Student: The target is a DUF6894 family protein from Bradyrhizobium: MLLCTYSISDLTEFESDLAPIILDRDEAQEFASVLAQEILAEMPELICKGMCIVVYDEDGNAIAHAPLGAWQ

The starting antibody Fv, numbered sequentially along each chain, is: VH: QVQLVQSGAEVKKPGSSVKVSCKASGGFDRRDVLSWVRQAPGQGLEWMGWIIPSLGRTNYAQKFQGRVIITADESSNTAYMELNSLKSEDTAVYYCAKTDVDEDGDDSYTSTFIFDIWGQGTMVTVSS VL: DIVLTQTPLSLPVSLGDQASISCRSSQSLGRFLSLNSLHWYLQKPGQSPKLLIYKASNRASGVPDRFSGSGSGTDFTLKISRVEAEDLGVYFCSQALFGSRVTFGAGTKLELK

The predicted pose of the binder on its target:
Amino acid sequence: MLLCTYSISDLTEFESDLAPIILDRDEAQEFASVLAQEILAEMPELICKGMCIVVYDEDGNAIAHAPLGAWQ
Amino acid sequence: QVQLVQSGAEVKKPGSSVKVSCKASGGFDRRDVLSWVRQAPGQGLEWMGWIIPSLGRTNYAQKFQGRVIITADESSNTAYMELNSLKSEDTAVYYCAKTDVDEDGDDSYTSTFIFDIWGQGTMVTVSS
Amino acid sequence: DIVLTQTPLSLPVSLGDQASISCRSSQSLGRFLSLNSLHWYLQKPGQSPKLLIYKASNRASGVPDRFSGSGSGTDFTLKISRVEAEDLGVYFCSQALFGSRVTFGAGTKLELK
């Protein structure tokens, strides 16, 4: 398991503060997908804003993406 | 088991600064996130911020932004919390705390904010 | 920020009673990840807090089975089936939803009548 970080980002101009999480690399996409679903349930106004959950490894490489809504 | 050992109690005057240390026996794991939490006498717990010691990356609670500096020195296995411009309401016990990252896990994700390891606390008294 | 509201703030008991302590969050903590972020601590007088329950319902190592946690969404409960003297102290819930800011409830003091 790795210490990863994640954020909410529009992949261009906006990125939230990074948050730490420990996960297996091969679970990063599931983590991102589940988190995106929970955020949309809490904040449905984020749908169609072009936002993603992005998970980074310890070197800062993006290893998972999950859209907040519009990308399915 | 990993232990967090903190520096001794301090008495400070208003307007001064305090720097509390927290040493991890056996050192910090690269996956560690260390939090600082304080407790005023007779009051509840108040989270101040965290540091990733391996990266030096920090996040501070809004209340303390601009007054708190959290640092770590991996070579000495020690983290520090410095609180500036002390006021009487900063009188509290200051704790460092972290998650035990060596836990055997069936879980796909492990929170870094399950505080199962706490330092013994450092009393900081601010008085005129 | 998420506010955790604990009730009651003081819970007088007799030894052997069942005790129940509530933690309510100002926002839904969701399903899986939010349950993973809610934790319970016991602080005995003069001691550091100690982890009691993590991820809403999992007992920490060495915690007796008379302690149980439950709940989802906004409502979480800690129960003690038979209060013993070593259980007296202040109970705190905590959360770190979205992973970067930790909040604690104000605490519930479990004390003898």

Tutor: All the structures and binding changes here are computed predictions, not experimental observations.

Student: Is VH V33->I with VH F113->I favourable or unfavourable for binding?

Tutor: Unfavourable, by prediction, so the starting Fv remains the working design. VH I33 still touches target L3 and P20, and VH I113 still meets P20. Elsewhere, VH Y109 gains a hydrogen bond to target E30, but VH T110 loses its packing against target I22 and VL G99 its backbone bond to target Y6. The reshaped side chains may shift the fit, though neither can be blamed alone.

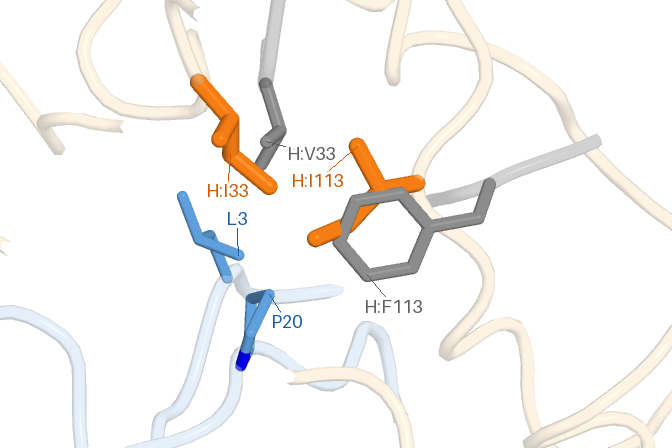
VH V33->I and F113->I beside target L3 and P20, with old side chains gray, new ones orange and target residues blue. Each close-up shows one of several predicted models, with close polar atoms joined by dashes; the text follows the consensus of the predictions, so the two can differ.

Student: Would a variant with VL G30->F and L33->I outcompete the working design?

Tutor: Plausibly not; they are modelled as evenly matched, so neither mutation stays. VL G30 only grazes target E38, whereas phenylalanine lies against E38, I39 and E42 on the target helix. However, VL I33 trades leucine's contacts with target F31, V34, L35 and E38 for a backbone hydrogen bond to E38. Gains and losses may cancel.

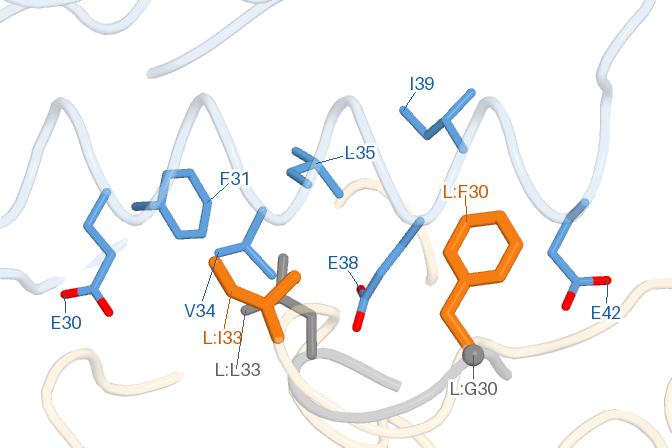
VL G30->F and L33->I with target F31, V34, L35, E38, I39 and E42.

Student: How does VH Y109->F with VL F98->W stack up?

Tutor: Roughly level in predicted binding, and we keep neither. Without its hydroxyl, VH 109 loses a hydrogen bond to the backbone of target F31, but the ring nestles among target I21, E27, E30 and F31. VL W98 retains the backbone bond to target Y6 and spreads from target I39 onto L35, E38, E42 and M43. Touching more surface brings no evident benefit here.

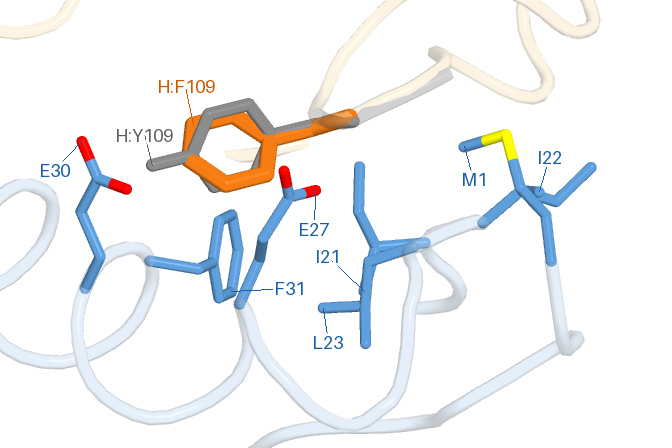
VH Y109->F among target I21, E27, E30 and F31.

Student: Is VH S108->Y with VH Y109->H likely to hurt the interaction?

Tutor: Yes, it is predicted to hurt, so both are dropped. VH S108 touches target E27, but tyrosine there finds no stable partner. VH H109 gives up target F31 and only brushes I22. VH V101 and T110 also lose target I22, including T110's backbone pairing, although VL F32 gains helix contacts. The smaller, more polar histidine may anchor CDR-H3 poorly, or the bulk at VH 108 may displace the loop.

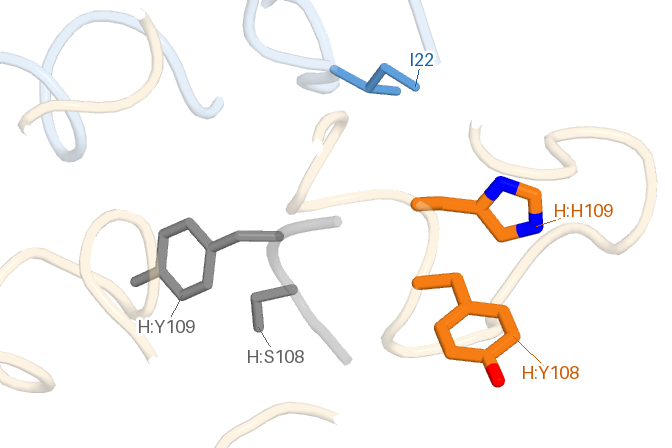
VH S108->Y and Y109->H near target I22, with the old binder overlaid on the new pose.

Student: Is VH L55->Q with VH T110->Q harmful or helpful to the complex?

Tutor: Helpful, in the prediction, and both enter the working design. VH L55 has no lasting target contact, while glutamine hydrogen-bonds to the backbone of target L3 and rests against target E58. An amide plausibly suits this polar spot better than leucine. VH Q110 preserves the backbone pairing and packing with target I22 and also reaches target M1. New hydrogen bonds join VH R57 to target T5 and VL S28 to target E42, while VH V101 and VL G99 lose contacts. The two mutations' contributions cannot be separated.

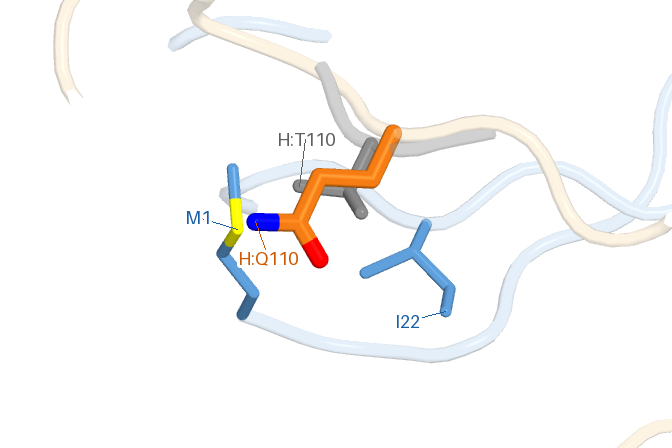
VH T110->Q beside target M1 and I22.

Student: Is VH I52->Y with VH T112->L favourable or unfavourable?

Tutor: Strongly unfavourable for predicted binding, so we keep neither. VH 52 still touches target L3, and VH 112 still touches target P20 and I22. But VH Q55 loses its bond to the target L3 backbone, VH S108 leaves target E27 and VH Q110 leaves target M1. One or both larger side chains may crowd the target strands and push neighbouring residues away.

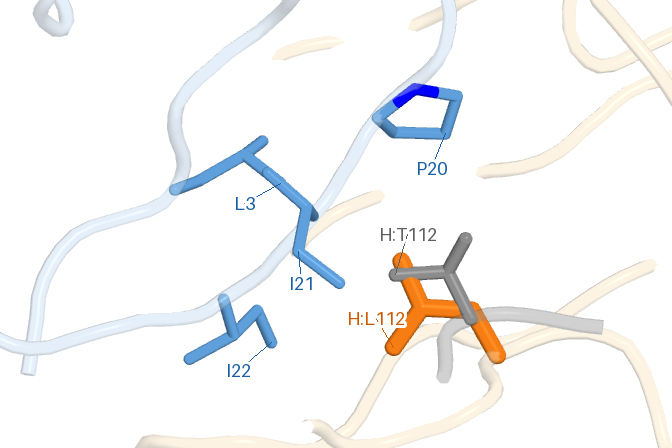
VH T112->L with target L3, P20, I21 and I22.

Student: Would VL F32->Y with VL S34->Q outcompete the working design?

Tutor: Probably not; their computed binding is similar, and the working design stands. Tyrosine keeps phenylalanine's backbone bond to target E38 and its contacts with target E38, I39 and E42, adding L35. VL 34 has no consistent partner as serine or glutamine, and VL S28 loses its bond to target E42. The added polar groups seem to contribute little.

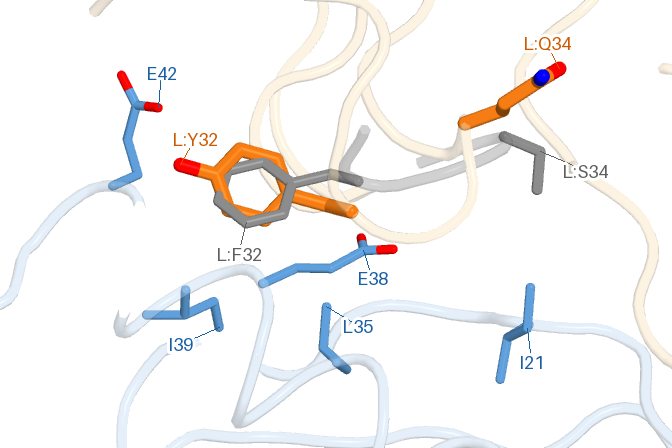
VL F32->Y and S34->Q with target L35, E38, I39 and E42.

Student: How does VH R31->G with VL F32->W compare?

Tutor: It falls behind in predicted binding and is set aside. VH R31 lies across target L3 and I22, which glycine, lacking a side chain, hardly reaches. VL W32 keeps the backbone bond to target E38 but loses the ring's packing along the helix, and VL F98 loses target M43. Either mutation could be responsible.

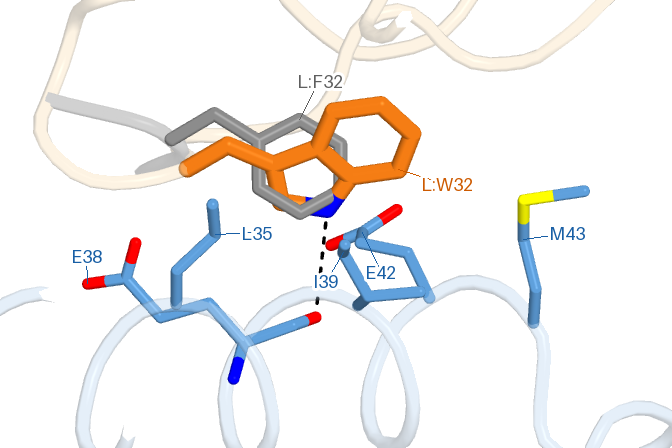
VL F32->W with target L35, E38, I39, E42 and M43.

Student: Is VL R31->D with VL F32->S likely to hurt?

Tutor: No, the interaction is expected to stay about the same, and neither is adopted. VL 31 only skims target E38 with either charge. VL S32 gives up the ring's helix contacts, while VH Y109 gains a hydrogen bond to target E30. The contacts don't fully explain this tolerance, but it suggests that the VL 32 ring is dispensable, and that the previous variant suffers from glycine at VH 31 or from tryptophan's bulk.

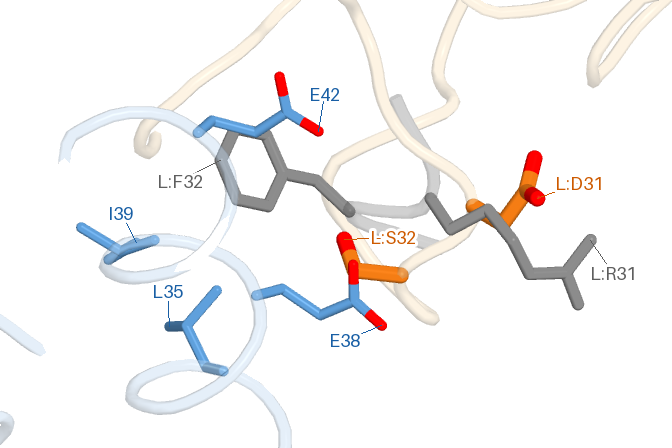
VL R31->D and F32->S with target L35, E38, I39 and E42.

Student: Is VH W50->L with VL S100->P harmful or helpful?

Tutor: Neither; it is modelled as roughly neutral, so the working design is unchanged. Leucine still meets target P20, and proline, like serine, touches target A19. VH N59 gains a hydrogen bond to the target L18 backbone, while VL F98 loses its bond to target Y6 and VH Y109 leaves target L23. A smaller hydrophobic residue appears adequate at VH 50.

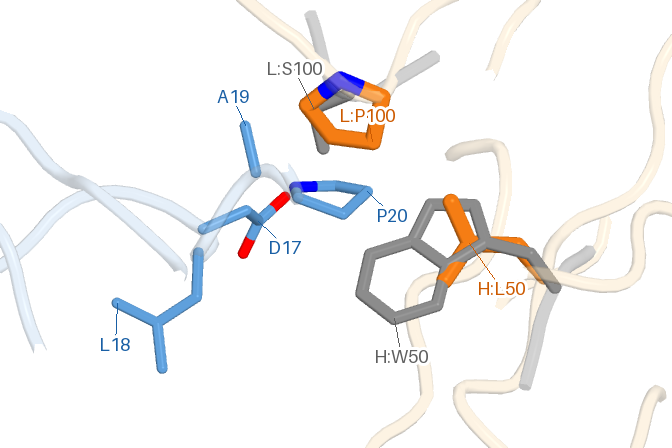
VH W50->L and VL S100->P beside target D17, L18, A19 and P20.

Student: Is VH R57->K with VH F113->L favourable or unfavourable?

Tutor: Favourable for predicted binding, and both are carried forward. Lysine keeps arginine's hydrogen bond to target T5 and adds one to the backbone of target D57. It leaves target L18, which VH W50 picks up. VH L113 no longer holds target P20, and the contacts of VH S108 with target E27 and VL S28 with target E42 disappear. Lysine's compact charged tip may fit better between its partners, though no variant isolates it.

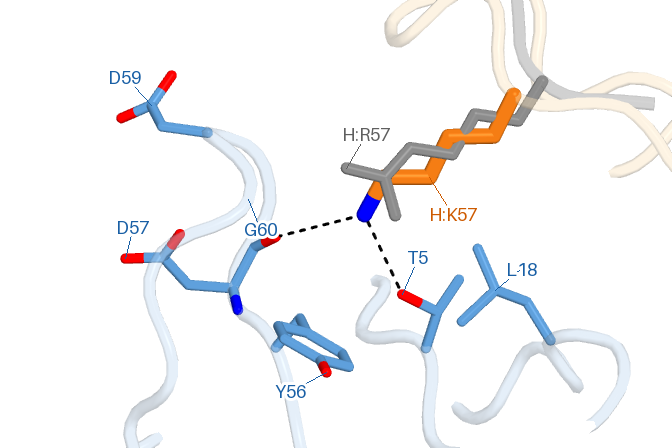
VH R57->K with target T5, L18, Y56 and D57.

Student: Would VH R31->L with VH Y109->F outcompete this new working design?

Tutor: Plausibly not; the predictions put them even, so neither is kept. Leucine covers target L3 and I22 as arginine does, and extends to M1 and L2. This suggests VH 31 supplies nonpolar surface more than charge. VH F109 retains target I21, L23 and F31 and adds E30.

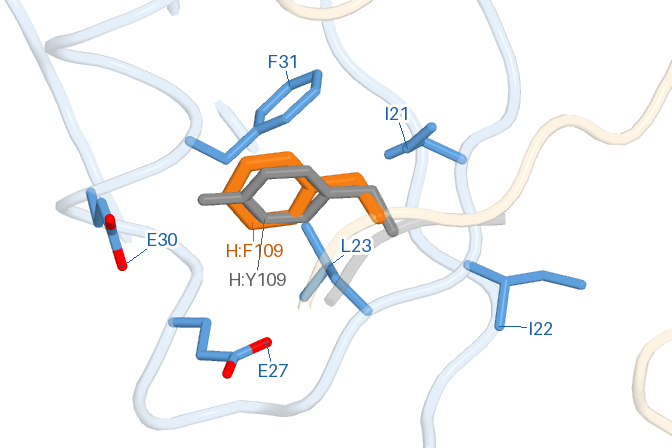
VH Y109->F with target I21, L23, E30 and F31.

Student: How does VH Y109->F stack up when paired with VL S34->V?

Tutor: About level in computed binding, and the working design stays. VH F109 holds target I21 and F31, exchanging L23 for E30. Valine reaches target F31 where serine has no regular contact, but VL L33 loses that same residue, and VL F32 loses target I39 and E42. The packing seems merely redistributed.

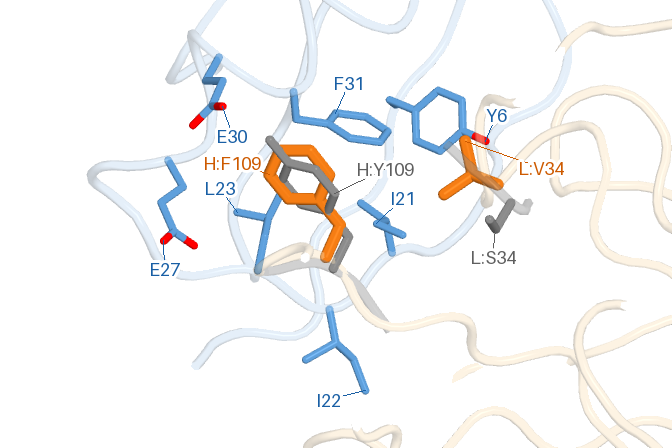
VH Y109->F and VL S34->V with target I21, L23, E30 and F31.

Student: Is VL L33->F with VL F98->L likely to hurt?

Tutor: No, predicted binding hardly changes, and we take neither. VL L33 spans target F31, V34, L35 and E38, whereas phenylalanine settles against target I39 instead. VL L98 keeps the backbone bond to target Y6 and the contact with I39, but loses M43. VH T112 gains target I21, and VL L35 loses target F31. The contacts don't explain why these losses cost so little.

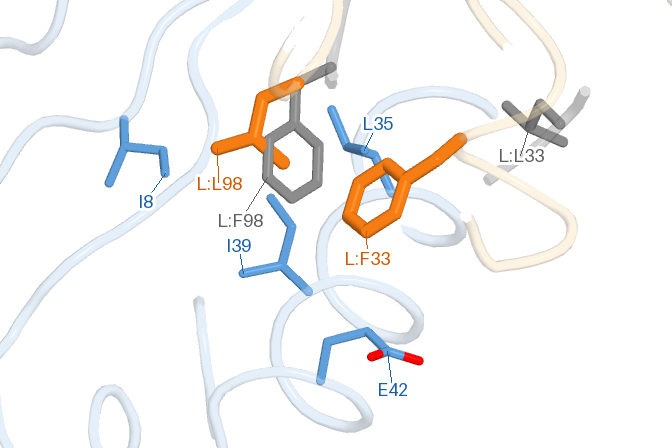
VL L33->F and F98->L near target L35, I39 and E42, with the old binder overlaid on the new pose.

Student: Is VH Y109->F with VL F98->R harmful or helpful?

Tutor: Neither, by prediction, so these are left out too. VH F109 keeps target I21, L23 and F31 and adds E27 and E30. VL R98 holds target I39, swaps M43 for L35 and preserves the bond to target Y6, while CDR-L1 contacts shuffle along the helix. Because that bond uses the backbone, it can plausibly survive very different side chains.

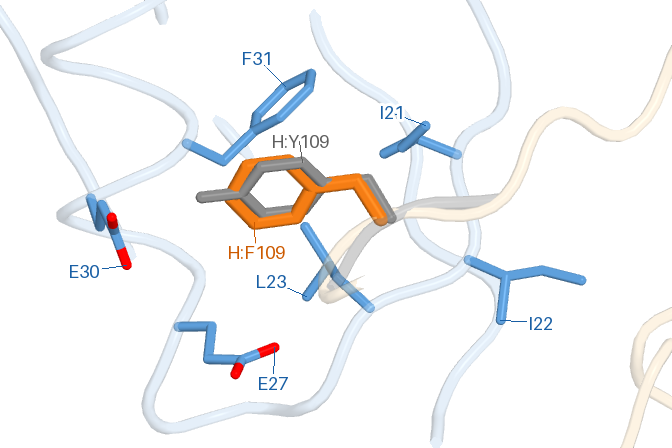
VH Y109->F among target I21, L23, E27, E30 and F31.

Student: Which design comes out best overall?

Tutor: The one carrying VH L55->Q, R57->K, T110->Q and F113->L. Its predicted binding is far better than the starting Fv's, with moderate confidence in the modelled interface. Its sequence is: VH: QVQLVQSGAEVKKPGSSVKVSCKASGGFDRRDVLSWVRQAPGQGLEWMGWIIPSQGKTNYAQKFQGRVIITADESSNTAYMELNSLKSEDTAVYYCAKTDVDEDGDDSYQSTLIFDIWGQGTMVTVSS VL: DIVLTQTPLSLPVSLGDQASISCRSSQSLGRFLSLNSLHWYLQKPGQSPKLLIYKASNRASGVPDRFSGSGSGTDFTLKISRVEAEDLGVYFCSQALFGSRVTFGAGTKLELK

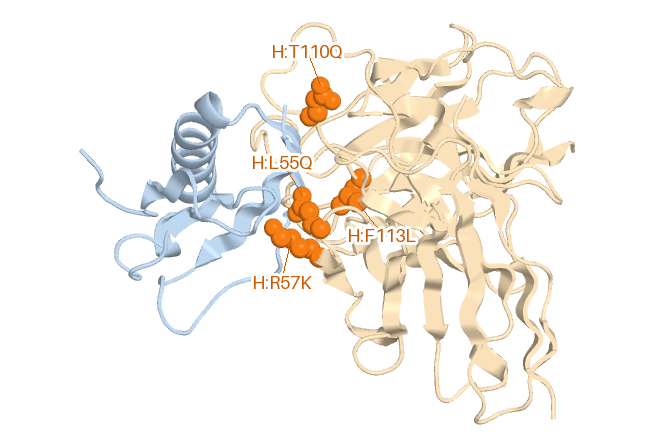
The whole final complex, with the target pale blue, the binder pale orange and side chains that differ from the start as orange spheres.

Student: What does this target want from a binder?

Tutor: The predictions favour close nonpolar packing over target L3, P20 and I22, supplied by a substantial side chain at VH 31, a hydrophobic one at VH 50, and modestly sized VH V33, I52 and T112. Around that patch they favour polar partners: VH Q55 for the target L3 backbone and VH K57 for target T5 and D57, which arrive together with VH Q110 and L113 respectively. VH R30 and VL R101 form salt bridges with target E58 and D17.

They also favour keeping the backbone of VH 110 paired with target I22, and tyrosine or phenylalanine at VH 109 against target I21 and F31. VL 32, 33 and 98 cover the target helix with hydrophobic side chains but tolerate variety, and extra bulk there brings no clear predicted gain.

The combinations to avoid, on these predictions, are above all VH Y52 with L112, then VH I33 with I113, VH Y108 with H109, and VH G31 with VL W32. Each also loses contacts beyond the mutated positions, so judge a mutation by its effect on the whole interface.